Nanobody design against a Pseudomonas STAS domain-containing protein

Target, the STAS domain-containing protein from Pseudomonas: MSEIHSREEAGRFIAAVQGELNIYSAAQLKDELLAVLGGHQQLDIDLGGVEDFDSSGVQILLMLKREAQRQGRSLTFTQHAPSVREVLDLLNLVAELGDPLVIPLDAAGDRP

Starting nanobody, numbered sequentially rather than by an antibody scheme: EVQLVESGGGLVQAGGSLRLSCVASGITLSSSVLAWYRQPPGNERDWVATIGRLLIGYADSVKGRFTVSRDNAKNTLYLQMNSLEPEDTATYYCWDHKYNIWGQGTLVTVSS

Predicted structure:
């Protein structure tokens, strides 16, 4: 079972994903997260409630990040649940999808 | 022709209630992500509430006072607005993500 709960907190738009983010839920979650992204210039996706996560979930997160970049919108993944962290660690994707984790990038203040 | 039409706006005293409707024609709302936005006089359009199959969300300023819902049989999106405040004065718009269309808006004025 999957749910998305949107809110605004301290001027930031947040979409919290609850439950499954996997092959069975991916298509509907993708469509609805894209809709939230399309409605806001800035979006945090809170992954703290994700209980089950697989490679289809990874593909959704990557696609959302790329689409936000293409549209010139700000997208950040936050509150990574253990299920999410484990998969991202196994696939060596923490730097790509582990916002707001410390990112070992060159000249951090020089990034757009 | 694909169209969204808002109605139910008007003048209401602070503390009062109002229900807005957004009727779709030429499309079916049941599979869409839908949202309410508002534009206060002289200001930018602000997000109010969003509803989808898996998705529900509210801006902090309206949480607990406003309820978004839909009636698929009537192809209609609703916004129930309770405990209205003068700061809720705005033109209210509905938006359908799937077709990326907006209604023409309905004016809500909340007097002291």
């Amino acid at each position: 079972m999957s749910e998305i709960h949107s809110r605004e907190e301290a001027g930031r738009f947040i979409a919290a994903v609850q439950g499954e983010l996997n092959i069975y839920s991916a298509a509907q979650l993708k469509d609805e997260l894209l809709a939230v992204l399309g409605g806001h210039q800035q979006l945090d996706i809170d992954l703290g409630g994700v209980e089950d996560f697989d490679s289809s979930g990874v593909q959704i997160l990557l696609m959302l990040k790329r689409e936000a970049q293409r549209q010139g919108r700000s997208l950040t993944f936050t509150q990574h649940a253990p299920s999410v962290r484990e998969v991202l660690d196994l696939l060596n994707l923490v730097a790509e999808l582990g916002d707001p984790l410390v990112i070992p990038l060159d000249a951090a203040g020089d990034r757009p | 022709e694909v169209q969204l039409v808002e109605s139910g706006g008007g003048l209401v005293q602070a503390g009062g209630s109002l229900r807005l409707s957004c009727v779709a024609s030429g499309i079916t709302l049941s599979s869409s992500v839908l949202a309410w936005y508002r534009q206060p006089p002289g200001n930018e359009r602000d997000w109010v509430a969003t509803i989808g199959r898996l998705l529900i969300g509210y801006a902090d300023s309206v949480k607990g006072r406003f309820t978004v819902s839909r009636d698929n049989a009537k192809n209609t999106l609703y916004l129930q607005m309770n405990s209205l405040e003068p700061e809720d004065t705005a033109t209210y718009y509905c938006w359908d993500h799937k077709y990326n269309i907006w209604g023409q808006g309905t004016l809500v004025t909340v007097s002291s």

All structures and binding outcomes here are computed predictions, with no experimental measurement behind them.

1. Consider p.Leu55Ala + p.Tyr58Met, which is predicted to worsen binding. In the binder's CDR2, Leu55 rests against target Ile4 and Val36. Alanine keeps the Ile4 contact and the backbone hydrogen bond to target Glu32 but falls short of Val36, while Met58 loses the backbone pairing that Tyr58 makes with target Ser6. Either loss could be responsible, and the starting design remains the current lead.

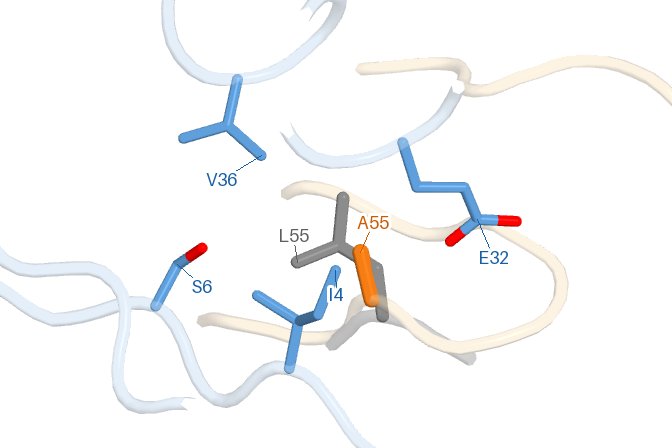
Close-up of p.Leu55Ala with target Ile4, Ser6, Glu32 and Val36, showing the old side chain in gray, the new one in orange and target residues in blue. These views use one predicted model apiece and draw its polar contacts as dashes; only those that persist from model to model count as bonds in the text.

2. In comparison to the current lead, the binder carrying p.Thr50Ile + p.Ile56Thr shows a predicted gain in affinity. In CDR2, Thr50 has no stable contact, whereas isoleucine brushes target Ser6 and Val36. Thr56 preserves the backbone pairing with target Ile4 and Ser6 and adds a hydrogen bond to His5, which isoleucine's side chain cannot offer. Either change may help, and both carry forward.

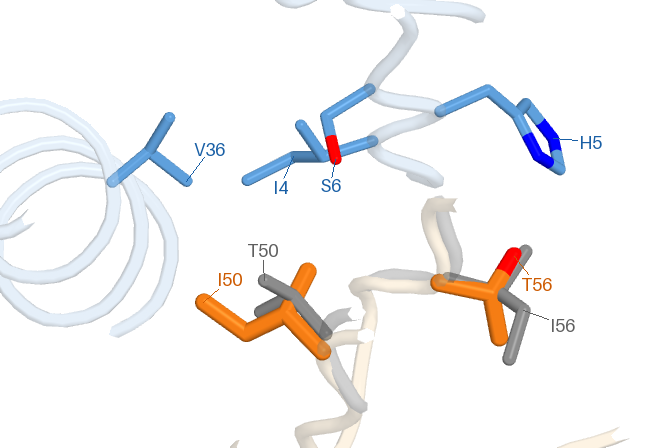
Close-up of p.Thr50Ile + p.Ile56Thr with target Ile4, His5, Ser6 and Val36.

3. Versus the current lead, p.Gly52Arg + p.Gly57Thr is predicted to bind far worse. These CDR2 glycines lie just within reach of target Glu32 and Ser6, respectively. The variant cannot be placed reliably on the target, so its contacts are unknown. Added side chains may crowd the interface or restrict the loop's backbone.

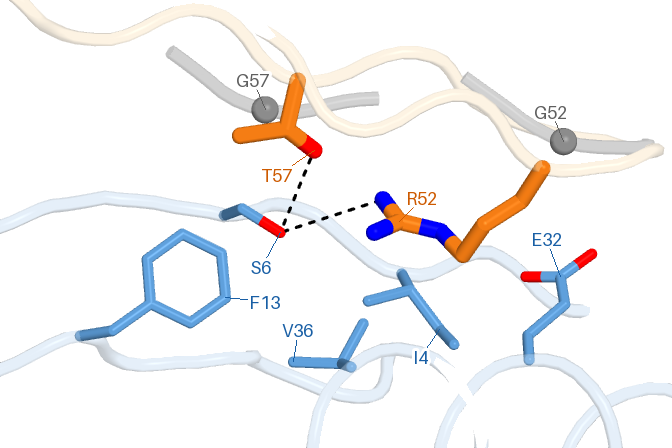
Close-up of p.Gly52Arg + p.Gly57Thr with target Ile4, Ser6, Phe13, Glu32 and Val36.

4. In the model, p.Val33Tyr + p.Leu55Tyr appears to compromise binding severely. Val33 in CDR1 sits against Glu32 and Ala35 of the target helix, and binder Leu55 lies among target Ile4, Glu32 and Val36. No dependable binding mode emerges with the tyrosines, whose rigid rings may be too bulky for one or both sites.

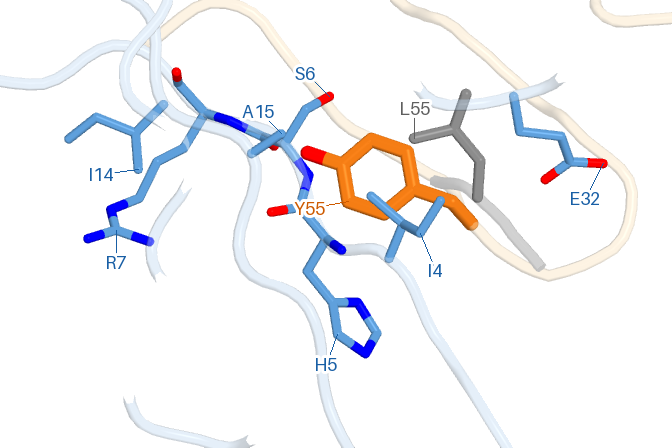
Close-up of p.Leu55Tyr, overlaid on the earlier design's pose, with target Ile4, His5, Ser6 and Glu32.

5. Consider p.Ile50Leu + p.His97Phe, which is predicted to worsen binding greatly. Leu50 trades isoleucine's light contacts for one with target Phe13. In CDR3, His97 touches target Ala35, and phenylalanine extends this to Leu34 and Gly38. Binder Trp47 and Trp95 also gain contacts, so the contacts do not explain the decline.

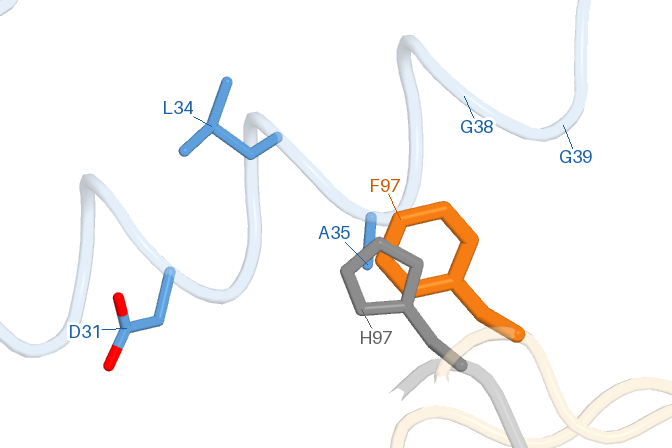
Close-up of p.His97Phe with target Leu34, Ala35, Gly38 and Gly39.

6. In comparison to the current lead, the binder carrying p.Ser31Thr + p.His97Tyr shows a gain in computed affinity. CDR1 position 31 makes no lasting contact with either residue. Tyr97 reaches beyond target Ala35 to Val36, Gly39 and His40 and hydrogen-bonds to His40, so a ring with a polar tip plausibly suits the end of this helix. Binder Ile50 now meets target Phe13, although hydrogen bonds from binder Arg53, Thr56 and Tyr58 to target Gln28, His5 and Ser6, respectively, disappear. Both mutations join the current lead.

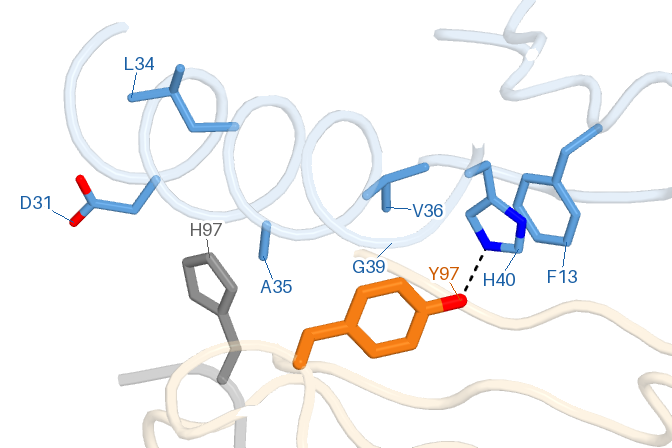
Close-up of p.His97Tyr with target Ala35, Val36, Gly39 and His40.

7. Versus the current lead, p.Lys98Arg + p.Asn100Asp is predicted to bind about equally well. Neither CDR3 position engages the target consistently before or after, which probably explains why even an added negative charge matters little. The current lead is unchanged.

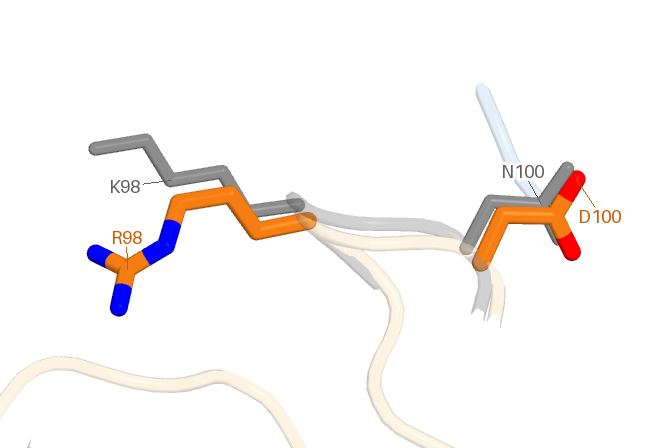
Close-up of p.Lys98Arg + p.Asn100Asp, with no target residue near enough to be drawn.

8. In the model, p.Thr56Lys + p.Gly57Lys + p.Tyr97Asn appears to compromise binding badly, and the complex has no trustworthy arrangement. The lysines put long, charged side chains into the segment that pairs with target Ile4 and Ser6. Asparagine lacks the ring that Tyr97 lays across the helix toward target His40. Either region could be at fault.

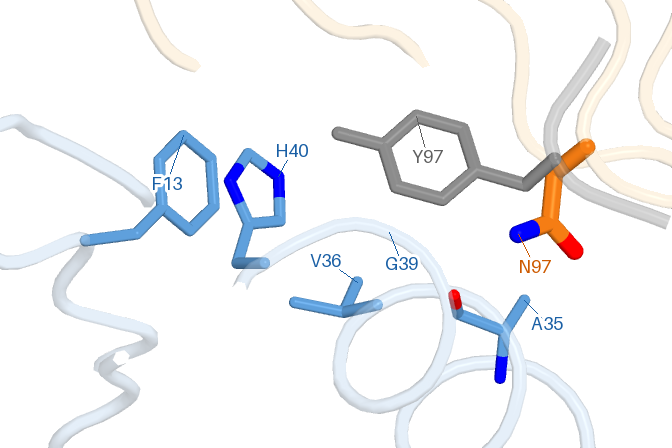
Close-up of p.Tyr97Asn, overlaid on the earlier design's pose, with target Ala35, Val36, Gly39 and His40.

9. Consider p.Val33Ser + p.Ile50Val + p.Thr56Asn, which is expected to weaken binding sharply. Ser33 only grazes target Glu32 and Ala35, Val50 loses target Phe13, and binder Tyr97 no longer rests against target His40. Asn56 keeps the backbone pairing. New hydrogen bonds from binder Tyr37 and Arg53 to target Gly39 and Gln28 apparently cannot make up for the thinner nonpolar packing.

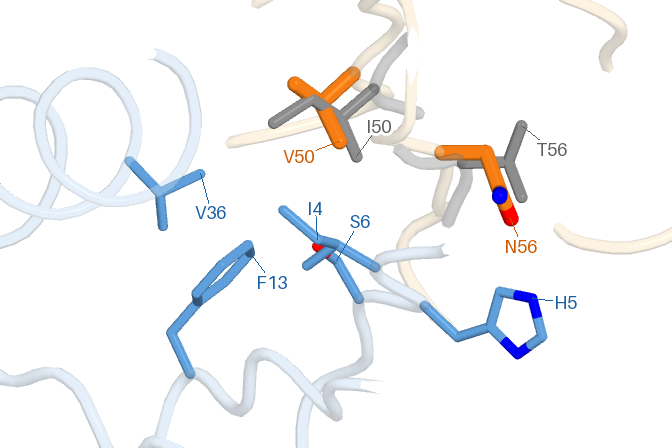
Close-up of p.Ile50Val + p.Thr56Asn with target Ile4, Ser6, Phe13 and Val36.

10. In comparison to the current lead, the binder carrying p.Leu55Ile + p.Tyr58Phe + p.Lys98Arg shows a predicted gain in affinity. Ile55 retains target Ile4 and the backbone bond to Glu32 and adds contact with Ser6, suggesting that its branching fits better against the strand. Phe58, like tyrosine, only skims target Ser6 and Arg7, and Arg98 has no steady partner. Ile55 is the likeliest contributor, though it is not tested alone. All three carry forward.

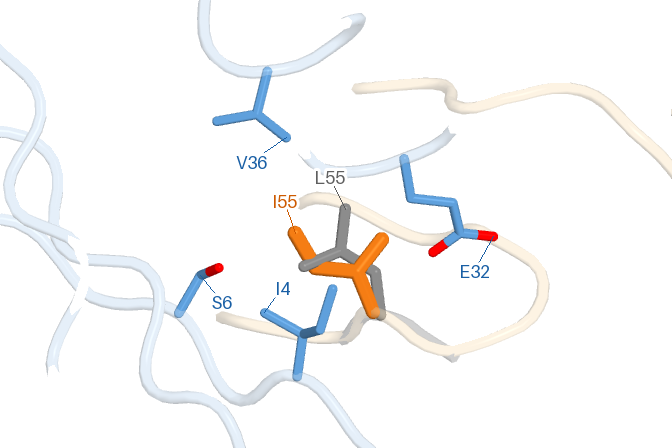
Close-up of p.Leu55Ile with target Ile4, Ser6, Glu32 and Val36.

11. Versus the current lead, p.Phe58Tyr + p.Tyr97Pro is predicted to bind far worse. Pro97 keeps only target Ala35, giving up Val36, Gly39 and His40 along with the hydrogen bond. Position 58 merely returns to a tyrosine that earlier leads tolerate, still in faint contact with target Ser6, so the proline is the more probable cause.

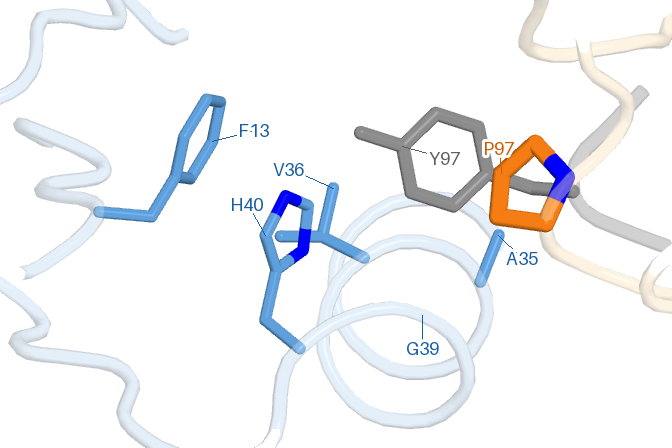
Close-up of p.Tyr97Pro with target Ala35, Val36, Gly39 and His40.

12. In the model, p.Ile50Leu + p.Gly52Ala + p.Thr56Ile appears to compromise binding heavily. Leu50 still meets target Phe13, Ala52 presses more closely on Glu32 than glycine does, and Ile56 keeps the strand pairing. Binder Ile55 exchanges packing with target Ser6 for Glu32, and Phe58 gains a backbone bond to Ser6. These modest shifts do not account for so large a drop.

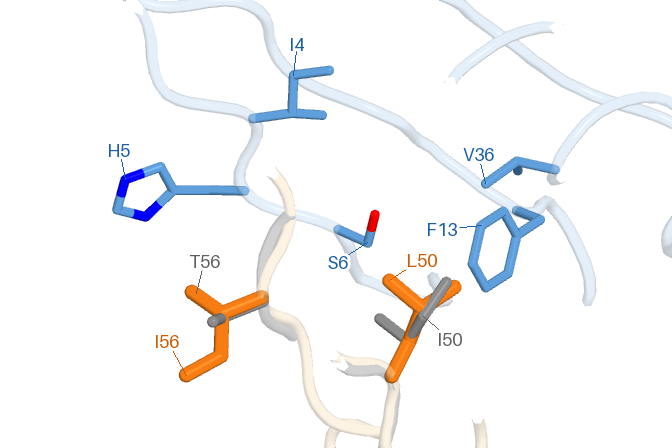
Close-up of p.Ile50Leu + p.Thr56Ile with target Ile4, His5, Ser6 and Phe13.

13. Consider p.Val33Met + p.Arg53Asn, which is predicted to leave binding about the same. Flexible, nonpolar Met33 keeps target Glu32 and Ala35 and also reaches Val36. CDR2 position 53 bonds to target Glu32 through its backbone, which asparagine does just as arginine does. Added contacts from binder Trp47 and Phe58 bring no evident benefit, and neither mutation is kept.

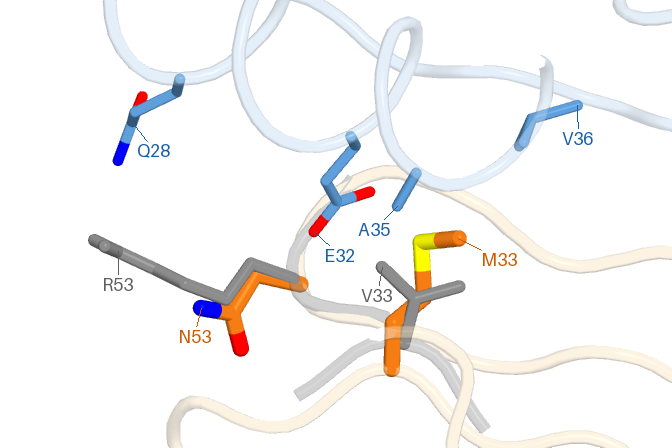
Close-up of p.Val33Met + p.Arg53Asn with target Gln28, Glu32, Ala35 and Val36.

14. In comparison to the current lead, the binder carrying p.Ile55Thr + p.Tyr97Gly shows a large predicted loss of affinity. Thr55 gains a hydrogen bond to target Glu32 but loses contact with Ser6. Gly97 leaves only a faint touch on target Ala35, and binder Ile50 loses target Phe13. The lost packing probably outweighs the new polar contacts, which include one from binder Tyr37 to target Gly39.

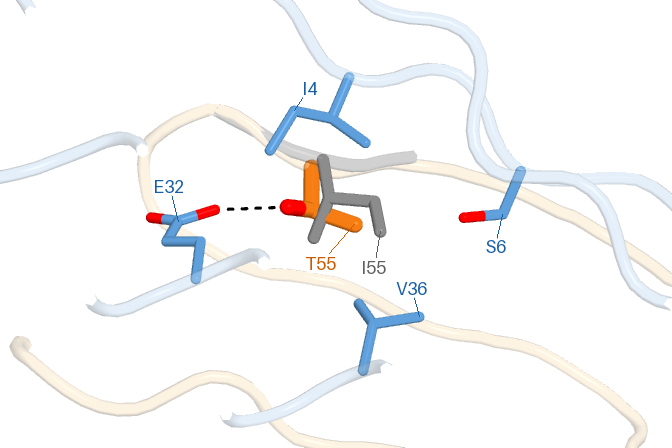
Close-up of p.Ile55Thr with target Ile4, Ser6, Glu32 and Val36.

15. Versus the current lead, p.Ile50Leu + p.Gly52Arg is expected to bind far worse. With the residues beside target Phe13 and Glu32 replaced, the model finds no convincing complex. Arginine could in principle pair with the glutamate, but as in variant 3 there may be no room for it. Leu50 also recurs in poor variants, so the blame cannot be divided.

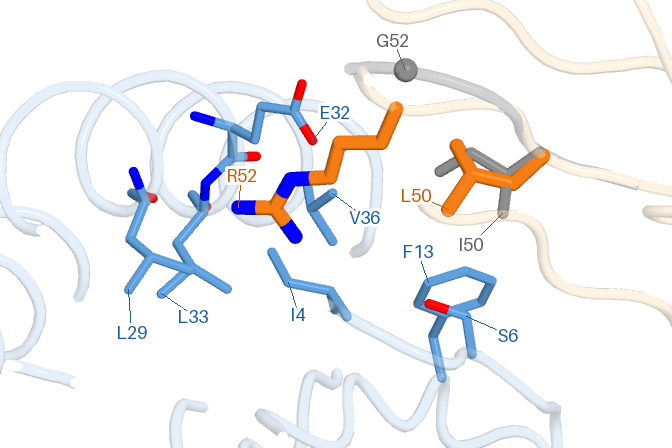
Close-up of p.Ile50Leu + p.Gly52Arg, overlaid on the earlier design's pose, with target Phe13, Leu29, Glu32 and Val36.

16. In the model, p.Ile50Val + p.Tyr97Val appears to compromise binding greatly. Val50 is now only marginally in touch with target Ser6 and Phe13. Val97 holds target Ala35 but loses Val36, Gly39 and His40. Both valines seem too short for their sites, and Val97 has no hydroxyl to offer the histidine.

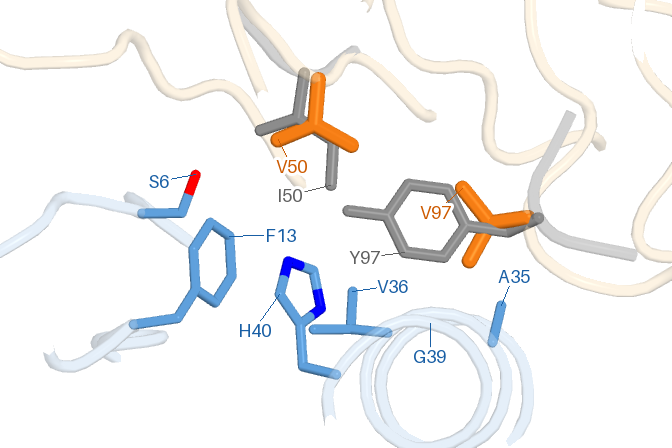
Close-up of p.Ile50Val + p.Tyr97Val with target Ser6, Phe13, Ala35, Val36 and His40.

17. Consider p.Val33Asp + p.Phe58Leu, which is predicted to worsen binding severely and leaves the binder's placement uncertain. Aspartate puts a negative charge where valine rests against target Glu32 and Ala35, with target Asp31 nearby, so repulsion is plausible. Phe58 has only slight contact with target Ser6 and Arg7, but an effect of losing its ring cannot be excluded.

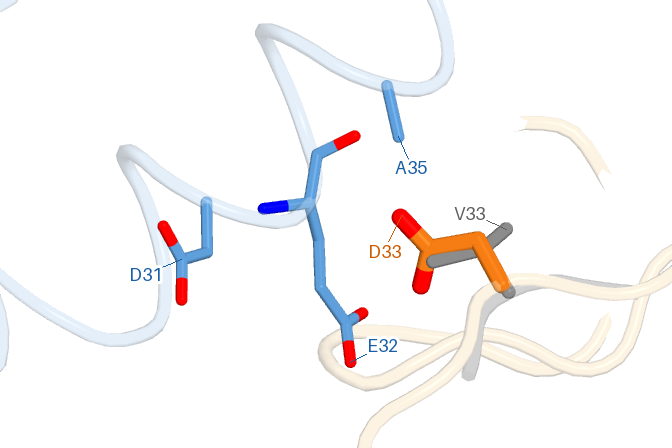
Close-up of p.Val33Asp, overlaid on the earlier design's pose, with target Asp31, Glu32 and Ala35.

18. In comparison to the current lead, the binder carrying p.Leu54Thr + p.Ile55Pro + p.Tyr97Ser shows a steep fall in computed affinity, with no credible docking. Leu54 normally bridges target Ile4 on the strand and Gln28, Leu29 and Glu32 on the helix, and threonine is shorter and more polar. Pro55 lacks the backbone NH that could bond to target Glu32, and Ser97 removes the ring beside target His40. Any of these could contribute.

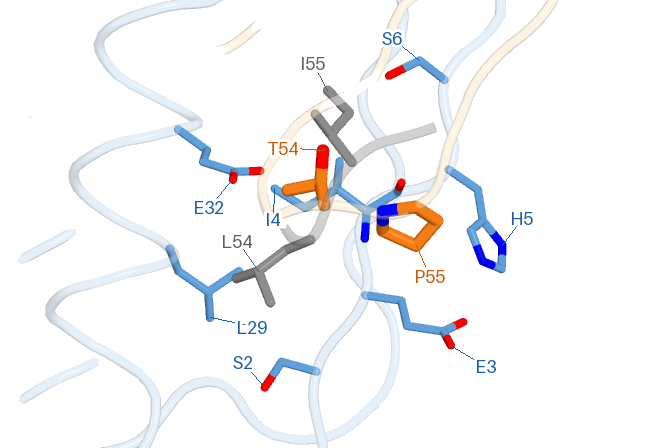
Close-up of p.Leu54Thr + p.Ile55Pro, overlaid on the earlier design's pose, with target Ile4, Ser6, Leu29 and Glu32.

19. Versus the current lead, p.Leu54His + p.Gly57Leu is predicted to bind worse. His54 keeps the backbone bonds, touches target Ser2 and adds a hydrogen bond to Glu32, but loses side-chain packing with Ile4. Leu57 contacts target His5 and Ser6. The binder shifts: its Val33 leaves target Ala35 for Asp31, and its Trp47 leaves Arg7 and Glu8 for Gly39 and His40. The new contacts seem to come at the expense of the overall fit.

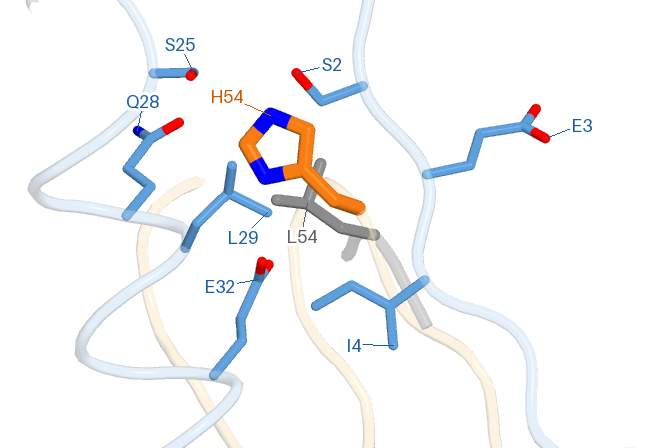
Close-up of p.Leu54His with target Ser2, Ile4, Gln28, Leu29 and Glu32.

The best design overall is variant 10, which is predicted to bind far better than the start and has a confidently modelled interface. It carries p.Ser31Thr + p.Thr50Ile + p.Leu55Ile + p.Ile56Thr + p.Tyr58Phe + p.His97Tyr + p.Lys98Arg.

Final sequence: EVQLVESGGGLVQAGGSLRLSCVASGITLSTSVLAWYRQPPGNERDWVAIIGRLITGFADSVKGRFTVSRDNAKNTLYLQMNSLEPEDTATYYCWDYRYNIWGQGTLVTVSS

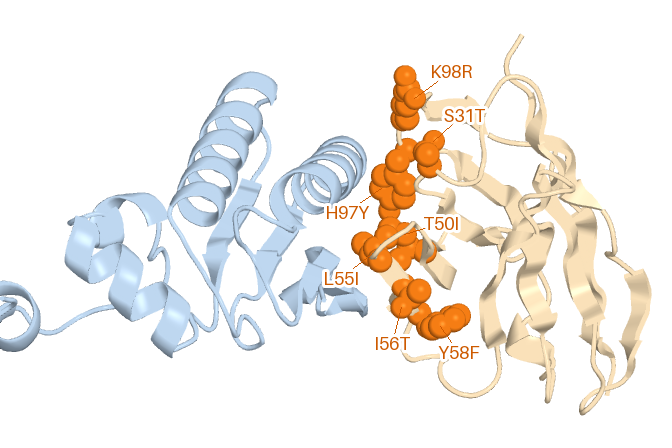
The whole final complex, with the target in pale blue, the binder in pale orange and side chains that differ from the start as orange spheres.

The predictions favor a binder whose CDR2 pairs with the target strand at Ile4 and Ser6, through the backbones of Leu54 and Thr56, while the backbone at positions 53 to 55 bonds to target Glu32. Medium aliphatic side chains, Leu54 and Ile55, suit the space between strand and helix. Ile50 and framework Trp47 cover target Phe13, with Trp47 also reaching Arg7 and Glu8. Along the helix, the predictions favor nonpolar valine or methionine at binder position 33, Trp95 against target Gly39, and Tyr97 spanning Ala35 to His40 with a hydrogen bond to the histidine. Binder positions 53, 98 and 100 tolerate the polar replacements tried.

Because every variant combines mutations, the things to avoid are inferred from patterns. Predicted binding falls in every variant that replaces Gly52 or Gly57, puts leucine or valine at 50, or swaps Tyr97 for a smaller residue, and also in the one carrying Phe97. The same holds for serine, aspartate or tyrosine at 33, threonine or histidine at 54, and alanine, threonine, proline or tyrosine at 55. The predictions favor preserving backbone pairing and close nonpolar fit over adding hydrogen bonds at their expense.